# An antibody interface on a UPF0033 domain protein

## The target and its site

The target is a UPF0033 domain-containing protein from Synechococcales, and the sequence used here may be a single domain of it. The site brings together acidic loops, short stretches of strand and a helix bearing positively charged side chains.

Target sequence: MAVDKGVDEKVDGPESQRQVDPEASVDLRGTPCPVNFIRSRLKLETIAPGAWLQVDLDGGEPERMVSEGLRSEGHWVESSPLQNPISAAEAPAAVRLLIRRDGA

The starting binder is an antibody Fv with a heavy and a light chain: VH: QVQLVQSGAEVKKPGASVKVSCKAFGYTFTTLSIHWVRQAPGQGLEWVGWIYPKNGATNYAQKFQGRVTMTRDTSISTAYMELSRLRSDDTAVYYCARRQIGERGLAIWGQGTMVTVSS VL: DIQMTQSPSSVSASVGDRVTIACRASESIDNDLNWYQQRPGKAPQLLIYAASNLASGVPSRFSGSGSGTDFTLTINSLQPEDFATYYCQQIDSATRTFGGGTKLEIK

Modelled complex:
Amino acid sequence: MAVDKGVDEKVDGPESQRQVDPEASVDLRGTPCPVNFIRSRLKLETIAPGAWLQVDLDGGEPERMVSEGLRSEGHWVESSPLQNPISAAEAPAAVRLLIRRDGA
Amino acid sequence: QVQLVQSGAEVKKPGASVKVSCKAFGYTFTTLSIHWVRQAPGQGLEWVGWIYPKNGATNYAQKFQGRVTMTRDTSISTAYMELSRLRSDDTAVYYCARRQIGERGLAIWGQGTMVTVSS
Amino acid sequence: DIQMTQSPSSVSASVGDRVTIACRASESIDNDLNWYQQRPGKAPQLLIYAASNLASGVPSRFSGSGSGTDFTLTINSLQPEDFATYYCQQIDSATRTFGGGTKLEIK
Repeated sequence: MAVDKGVDEKVDGPESQRQVDPEASVDLRGTPCPVNFIRSRLKLETIAPGAWLQVDLDGGEPERMVSEGLRSEGHWVESSPLQNPISAAEAPAAVRLLIRRDGA
Repeated sequence: QVQLVQSGAEVKKPGASVKVSCKAFGYTFTTLSIHWVRQAPGQGLEWVGWIYPKNGATNYAQKFQGRVTMTRDTSISTAYMELSRLRSDDTAVYYCARRQIGERGLAIWGQGTMVTVSS
Repeated sequence: DIQMTQSPSSVSASVGDRVTIACRASESIDNDLNWYQQRPGKAPQLLIYAASNLASGVPSRFSGSGSGTDFTLTINSLQPEDFATYYCQQIDSATRTFGGGTKLEIK
């Protein structure tokens, strides 16, 4: 959905039904921990509380460390694969994080 | 359709303040930041700041810190930029703008408001 | 603030020419660079976002490239409507900054 018409952020409606539209993004594939976490946090400071940041990361340790770190700081984090894994049992090689900067 | 409509031209004396409005149409006003950009006659574009209408959070260019105040009234889907202690070099067209959903640049612009500061 | 330096400040060219405009950032901005076109008396229009992505409705003769500190806008086969001023803008930091502009004039 390109335009968020008729949805009031104050109404008890699920955010999961809206298409997330990040105000900023950064591609951190190939960036090692903890630099990827530090850069994600710095990029969050460039957007308003309640707005979304997109971060592309390597799967595995980078995904876990950055996601856990940002959640522990009170941010909302959603992760999805950027490419299909070779099998359902394997972690994806790259992921996309959608992060809502805490407004709390 | 998405549209930003600004208040009319203003003529001010040095030392005064000006408050420019930007009314949003065709989208949920609270969901995207409104940026303010100015352009002096014959000069380039200069970013002034942004406001996030949902909670009123702002960020200003260092040059304007202390002289600019951005506010909004969500009940009428309107953003405001107030610039105080005006000087002749504040003479410019002032634009409000927002990004297009799915893009990261300022795609939707108001028509501009000419502010002239002269003695 | 991150300083953005555009070159050249002006260029004269003919319809059908290929033009390249440069933008340099004072520090790395990854790919957080936008390009705008402004025709005289009009509001700016977004051309390119994230260094290389064409904005909606922008003709394919426009392209952007670069990352880090050095960025380029290329216009292939200039059309009469392309004679305008072009601005780059960084959005890597909380305080956005524009370049000084490049005026493209008909020769």

Residues are numbered sequentially along each chain, not by an antibody scheme. Nothing here is measured in a laboratory: a model predicts each structure, and its interface score decides each outcome.

At the start, heavy S33 and the CDR-H3 loop engage the target between D21 and S25, while CDR-H2 covers target I47 to G50. The light chain faces the helix, pairing aspartates with target R39 and K43. Each variant is built on the best design so far, the incumbent, and compared with it.

## The helix and the strand

The first variant carries light D32L, and its predicted affinity is far lower. Light D32, in CDR-L1, forms a salt bridge with target K43. With leucine there, the model cannot place the antibody reliably. Leucine is roughly the size of aspartate but has no charge, so the likely cost is leaving the lysine beside a greasy group that cannot pair with it. The starting design remains the incumbent.

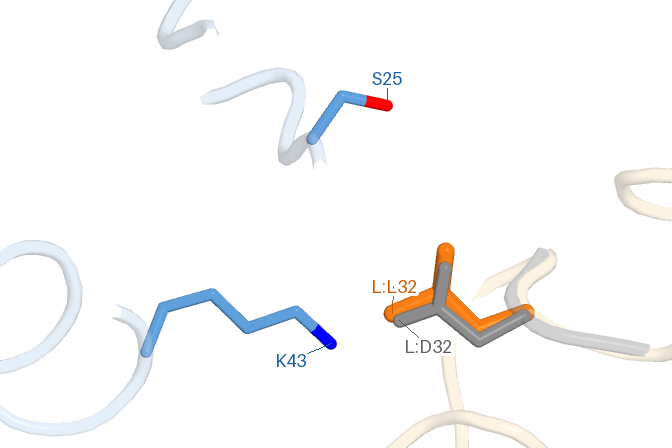
Light D32L is laid onto the earlier design's pose near target S25 and K43, with the old side chain gray, the new one orange and target residues blue. These views use one predicted model apiece and draw its polar contacts as dashes; some don't hold up in repeat predictions, and the text doesn't count them.

With heavy R104M, predicted affinity is higher. The arginine in CDR-H3 lies against target S25 and hydrogen bonds to it, whereas methionine rests on neighbouring A24. Heavy R99 also adjusts, giving up its packing against target D21 and gaining a salt bridge with E23. A flexible nonpolar chain plausibly suits the small alanine surface, though the benefit could also come through heavy R99. This variant becomes the incumbent.

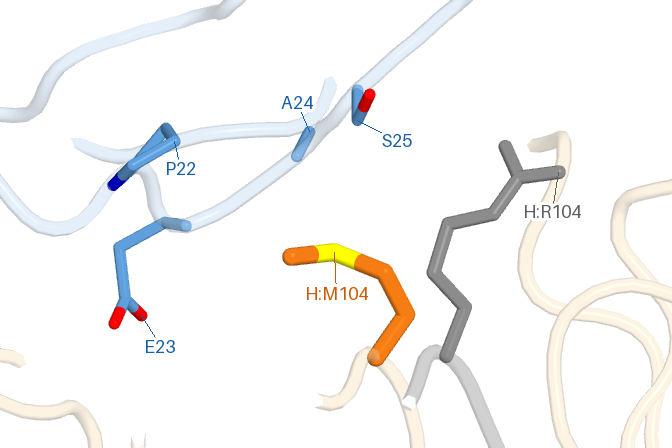
Heavy R104M is shown with target P22, E23, A24 and S25.

## Heavy-chain contacts around target E23 and A48

Heavy Y52K + light S56Y is far inferior by the score. In the incumbent, heavy Y52 of CDR-H2 sits against target A48 and A51, while light S56 of CDR-L2 has no lasting contact. The variant yields no trustworthy pose and is dropped. Replacing an aromatic ring with a charge beside two alanines is the more obvious suspect, but the two substitutions are not tested separately.

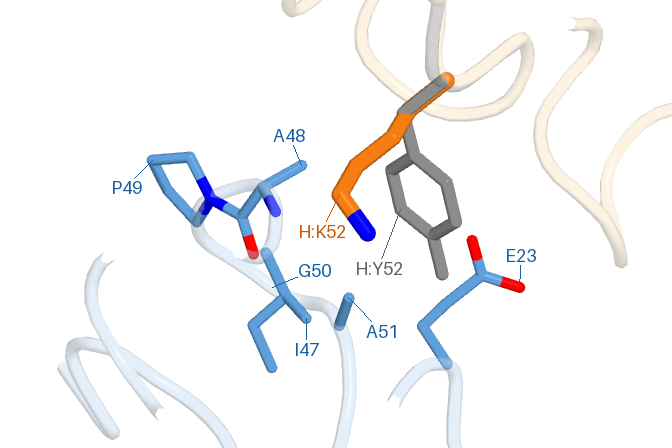
Heavy Y52K is overlaid on the earlier pose beside target E23 and I47 to A51.

Heavy S33R makes the antibody much less likely to bind, by the model. This CDR-H1 serine hydrogen bonds to target E23 through both its backbone and its side chain, and with arginine the complex has no dependable arrangement. Although arginine complements glutamate in charge, it probably cannot fit where the binder's backbone already comes so close. The serine stays.

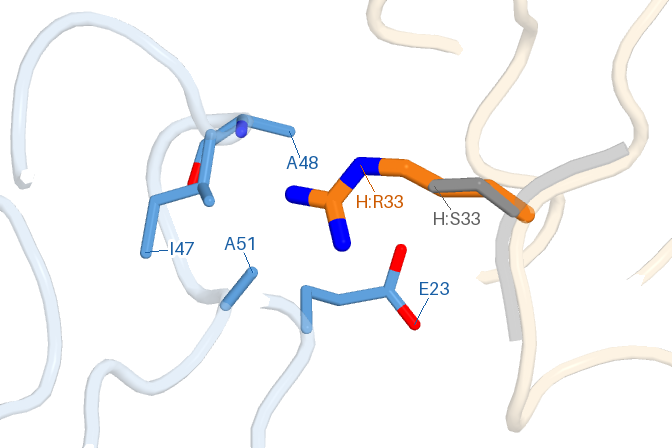
Heavy S33R is superimposed on the earlier pose with target E23, I47, A48 and A51.

Heavy W50M is predicted to be very harmful. The CDR-H2 tryptophan covers target I47 and A48, and once it is replaced the model is unsure where the antibody sits. Methionine is also hydrophobic, which suggests that this patch needs the breadth and rigidity of the ring as well as a nonpolar partner. The incumbent keeps its tryptophan.

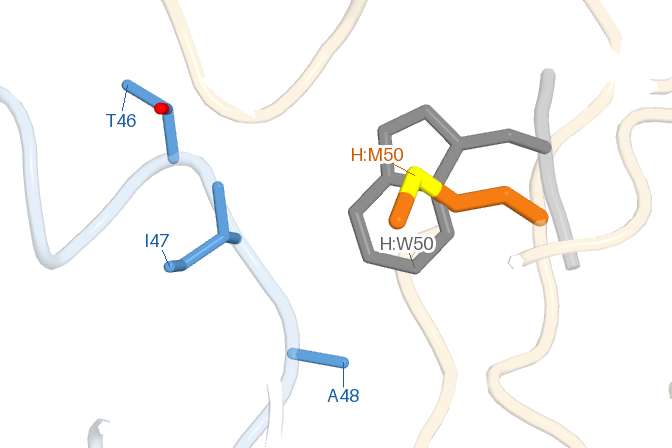
Heavy W50M appears beside target T46, I47 and A48.

## The rim of the interface

For heavy E103K, predicted affinity is much lower. This CDR-H3 glutamate has no consistent partner on the target, yet the lysine variant cannot be placed with confidence. Direct contacts do not explain the result. The charge reversal might disturb the loop's shape, given the arginines nearby at heavy 98 and 99, but that is conjecture. The substitution is discarded.

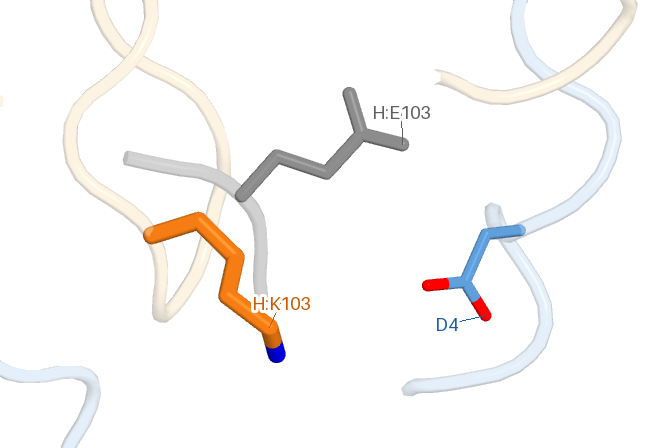
Heavy E103K is laid onto the earlier pose, with target D4 drawn.

Heavy T31S is predicted to be harmless, leaving the design about level with the incumbent. Threonine and serine at this CDR-H1 position both only graze target E23, although the pose shifts. The methyl group that distinguishes them seems to contribute little. With no clear gain, the substitution is not carried forward.

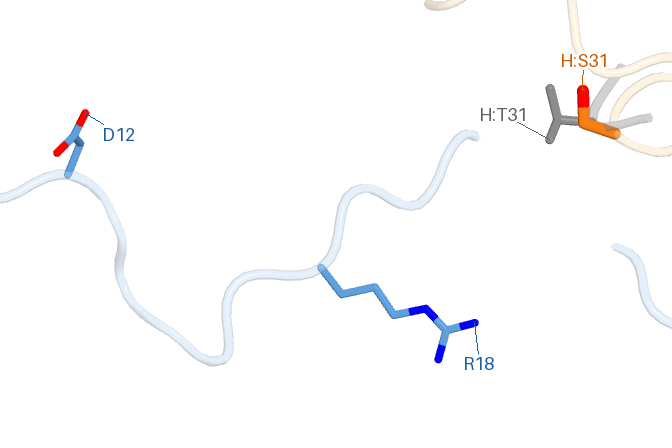
Heavy T31S is shown with target D12 and R18.

The pair heavy G26V + heavy N55D is far less likely to bind, by the model. Heavy G26, in CDR-H1, makes no stable contact, while heavy N55, in CDR-H2, hydrogen bonds to the backbone of target P49. No reliable pose emerges for the variant. Asparagine can donate a hydrogen bond to a backbone carbonyl and charged aspartate cannot, but valine may also strain a loop shaped around glycine. Either could be responsible, and neither is kept.

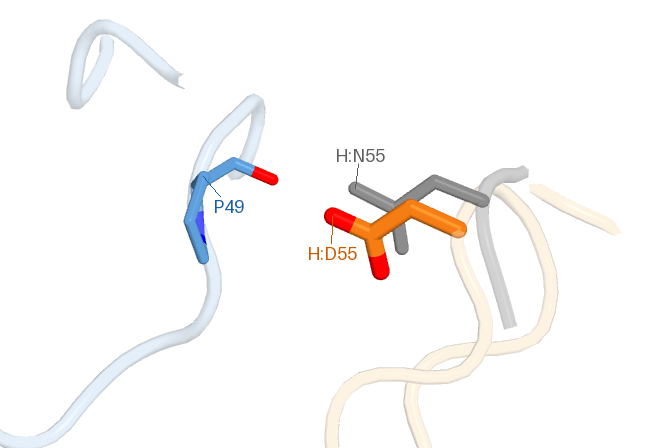
Heavy N55D is drawn next to target P49.

Light S93Q leaves predicted affinity essentially unchanged. The serine in CDR-L3 brushes target T46, and the longer glutamine does no more. Its extra reach apparently finds no useful partner, so the incumbent stands.

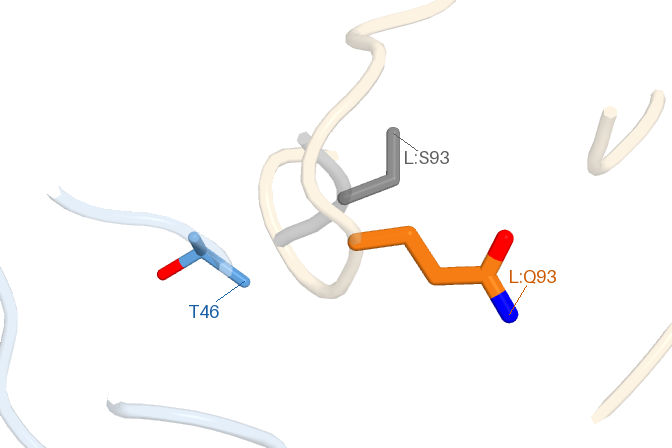
Light S93Q appears with target T46.

Heavy T28D is about equal to the incumbent by the score. Neither residue at this CDR-H1 position holds a contact with the target. The added negative charge probably faces solvent, where it matters little. Threonine is retained.

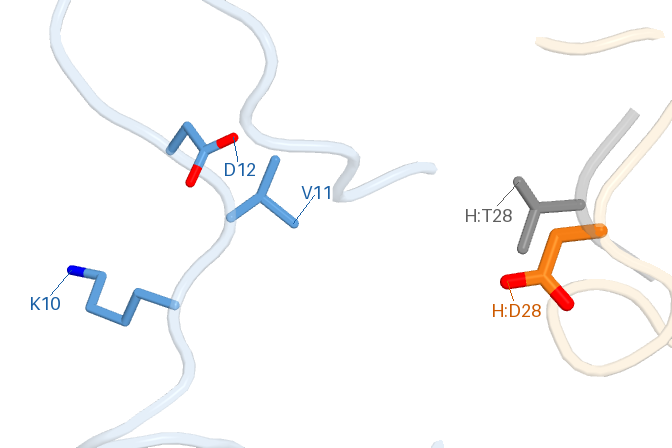
Heavy T28D is shown with target K10, V11 and D12.

With heavy G102S, predicted affinity is lower. The CDR-H3 glycine lightly touches target D21. In the variant the pose moves, and serine makes only a glancing contact with target A2. Such faint contacts explain little, but glycine allows backbone angles that other residues resist, and the loop may rely on that freedom. The glycine stays.

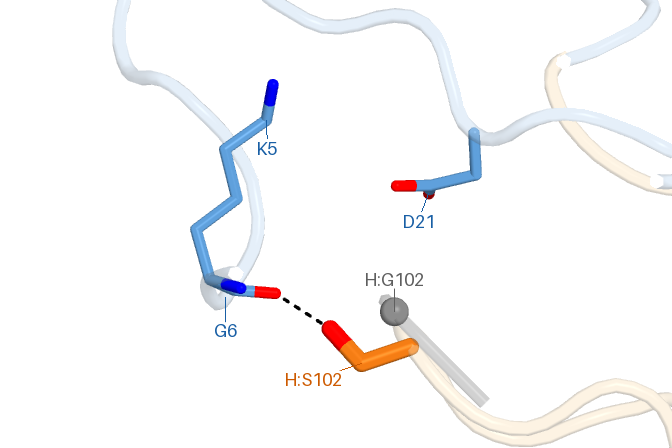
Heavy G102S is drawn with target K5, G6 and D21.

Heavy T31Y is inferior by the score and is set aside. Tyrosine, like threonine, only skims target E23, and the pose shifts. Serine at this position also moves the pose without a penalty, so movement alone is not the explanation. The position may tolerate small side chains while having no good place for a large ring.

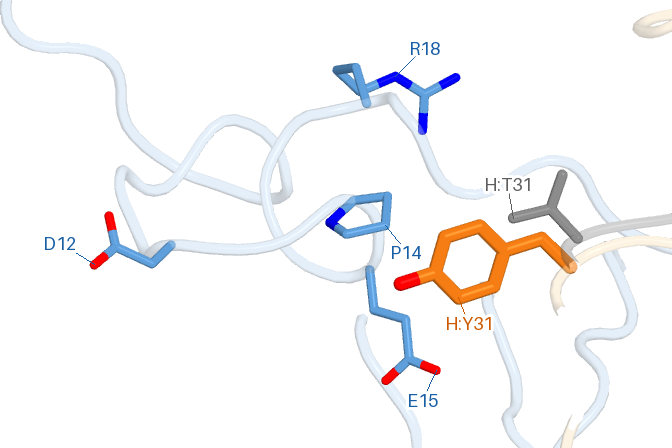
Heavy T31Y appears with target D12, P14, E15 and R18.

## Around target D21 and the E45 to A51 segment

Heavy I101S + light A94P is predicted to be helpful. In CDR-H3, an isoleucine pressed against target D21 gives way to a serine that hydrogen bonds to it. In CDR-L3, an alanine that scarcely reaches target E45 and T46 becomes a proline resting on E45. As the pose shifts, light R96 gains a hydrogen bond to the backbone of target T46, and heavy R99 loses one to the backbone of target D21.

A hydroxyl is a more natural neighbour for a carboxylate than a hydrocarbon is, and proline may steady its loop. The credit cannot be divided between them, and both pass into the new incumbent.

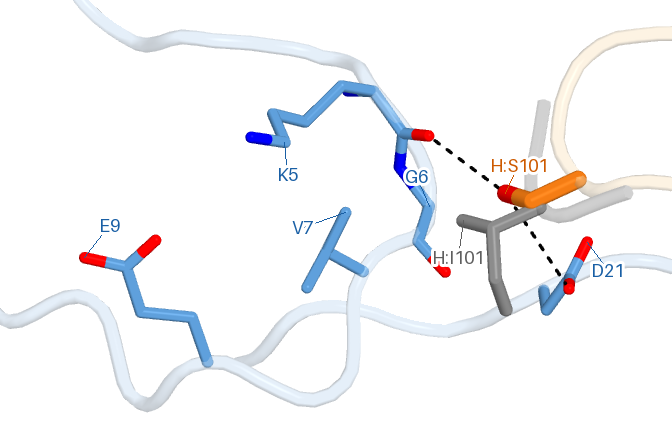
Heavy I101S is shown with target K5, G6, V7, E9 and D21.

Heavy L32R makes the antibody more likely to bind, by the model. The CDR-H1 leucine lies against target D21, and arginine preserves that packing while adding a salt bridge. The pose adjusts, and the backbone of heavy G102 gains a hydrogen bond to the same aspartate. Arginine probably fits because its hydrocarbon stem stands in for leucine while its tip answers the negative charge. This variant takes over as the incumbent.

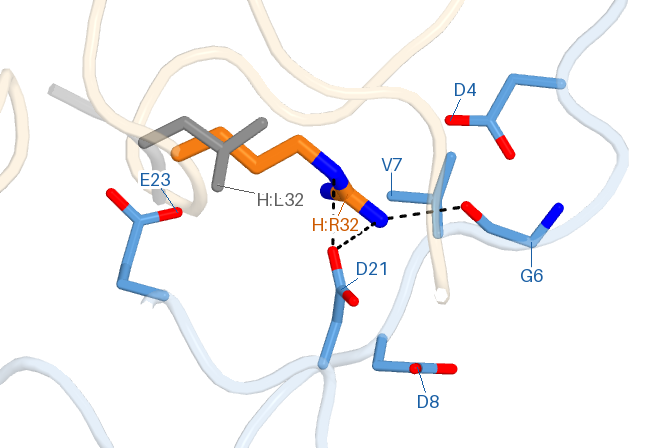
Heavy L32R is drawn among target D4, G6, V7, D8, D21 and E23.

Heavy Y52M is predicted to be harmful. Tyrosine spans target A48, G50 and A51, whereas methionine keeps the two alanines but misses the glycine. Elsewhere, heavy A57 gains packing against target P49 and light D92 a salt bridge with target K43, while heavy R99 loses its salt bridge with target E23. A flat ring may cover this shallow surface better than a flexible chain, a reading that also fits the earlier variant with lysine here. The tyrosine is kept.

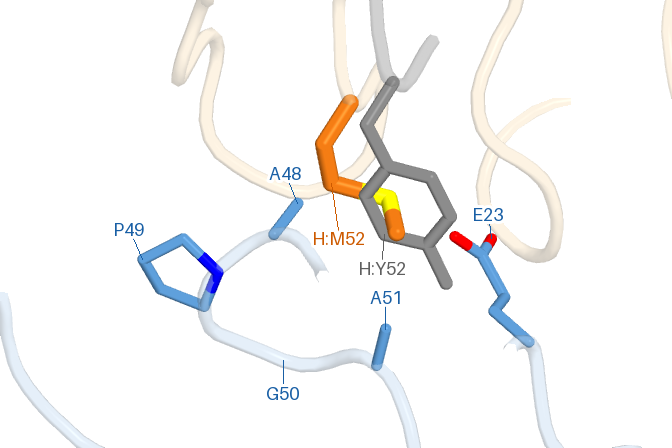
Heavy Y52M appears with target E23 and A48 to A51.

## The whole interface

The best design carries heavy L32R + heavy I101S + heavy R104M + light A94P. Its predicted affinity is far higher than that of the start, and the model is confident of its interface.

Final sequence: VH: QVQLVQSGAEVKKPGASVKVSCKAFGYTFTTRSIHWVRQAPGQGLEWVGWIYPKNGATNYAQKFQGRVTMTRDTSISTAYMELSRLRSDDTAVYYCARRQSGEMGLAIWGQGTMVTVSS VL: DIQMTQSPSSVSASVGDRVTIACRASESIDNDLNWYQQRPGKAPQLLIYAASNLASGVPSRFSGSGSGTDFTLTINSLQPEDFATYYCQQIDSPTRTFGGGTKLEIK

In this complex, heavy S101 hydrogen bonds to target D4, having paired with target D21 when first introduced. Heavy R98 and Q100 also engage target D4, and light P94 is no longer among the main contacts. A residue's partners can therefore change as the pose moves.

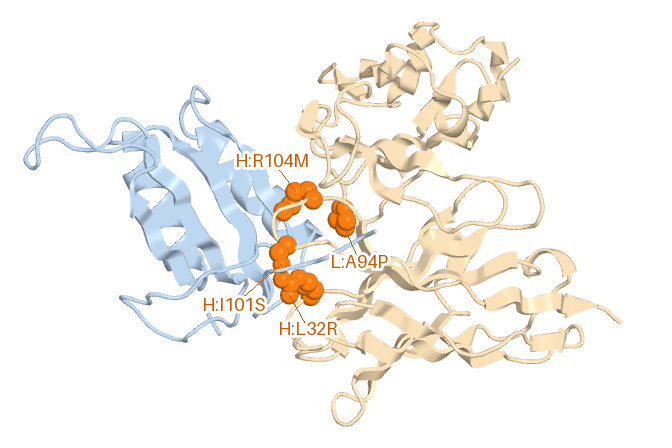
The whole final complex is shown with the target pale blue, the binder pale orange and the side chains that differ from the start as orange spheres.

## What this target wants from a binder

At the acidic target residues D4, D21 and E23, the predictions favor positive charges and hydrogen-bond donors: arginines at heavy 32, 98 and 99, with small serines at heavy 33 and 101. Beside them, methionine is preferred to arginine at heavy 104, over target A24 and S25.

Across target I47 to A51, they favor broad aromatic rings at heavy 50 and 52, with heavy N55 available to bond to the target backbone. On the helix, aspartates at light 30 and 32 meet target R39 and K43, and light R96 reaches the backbone of target T46. Proline at light 94 is supported only together with heavy S101.

The predictions argue against removing the charge at light 32, trading either aromatic ring for a flexible chain, or putting a bulky residue at heavy 31 or 33. They also favor keeping heavy G102 and E103, although neither offers the target a steady side-chain contact. Modest polar substitutions at heavy 28, heavy 31 and light 93 are tolerated but bring no predicted gain.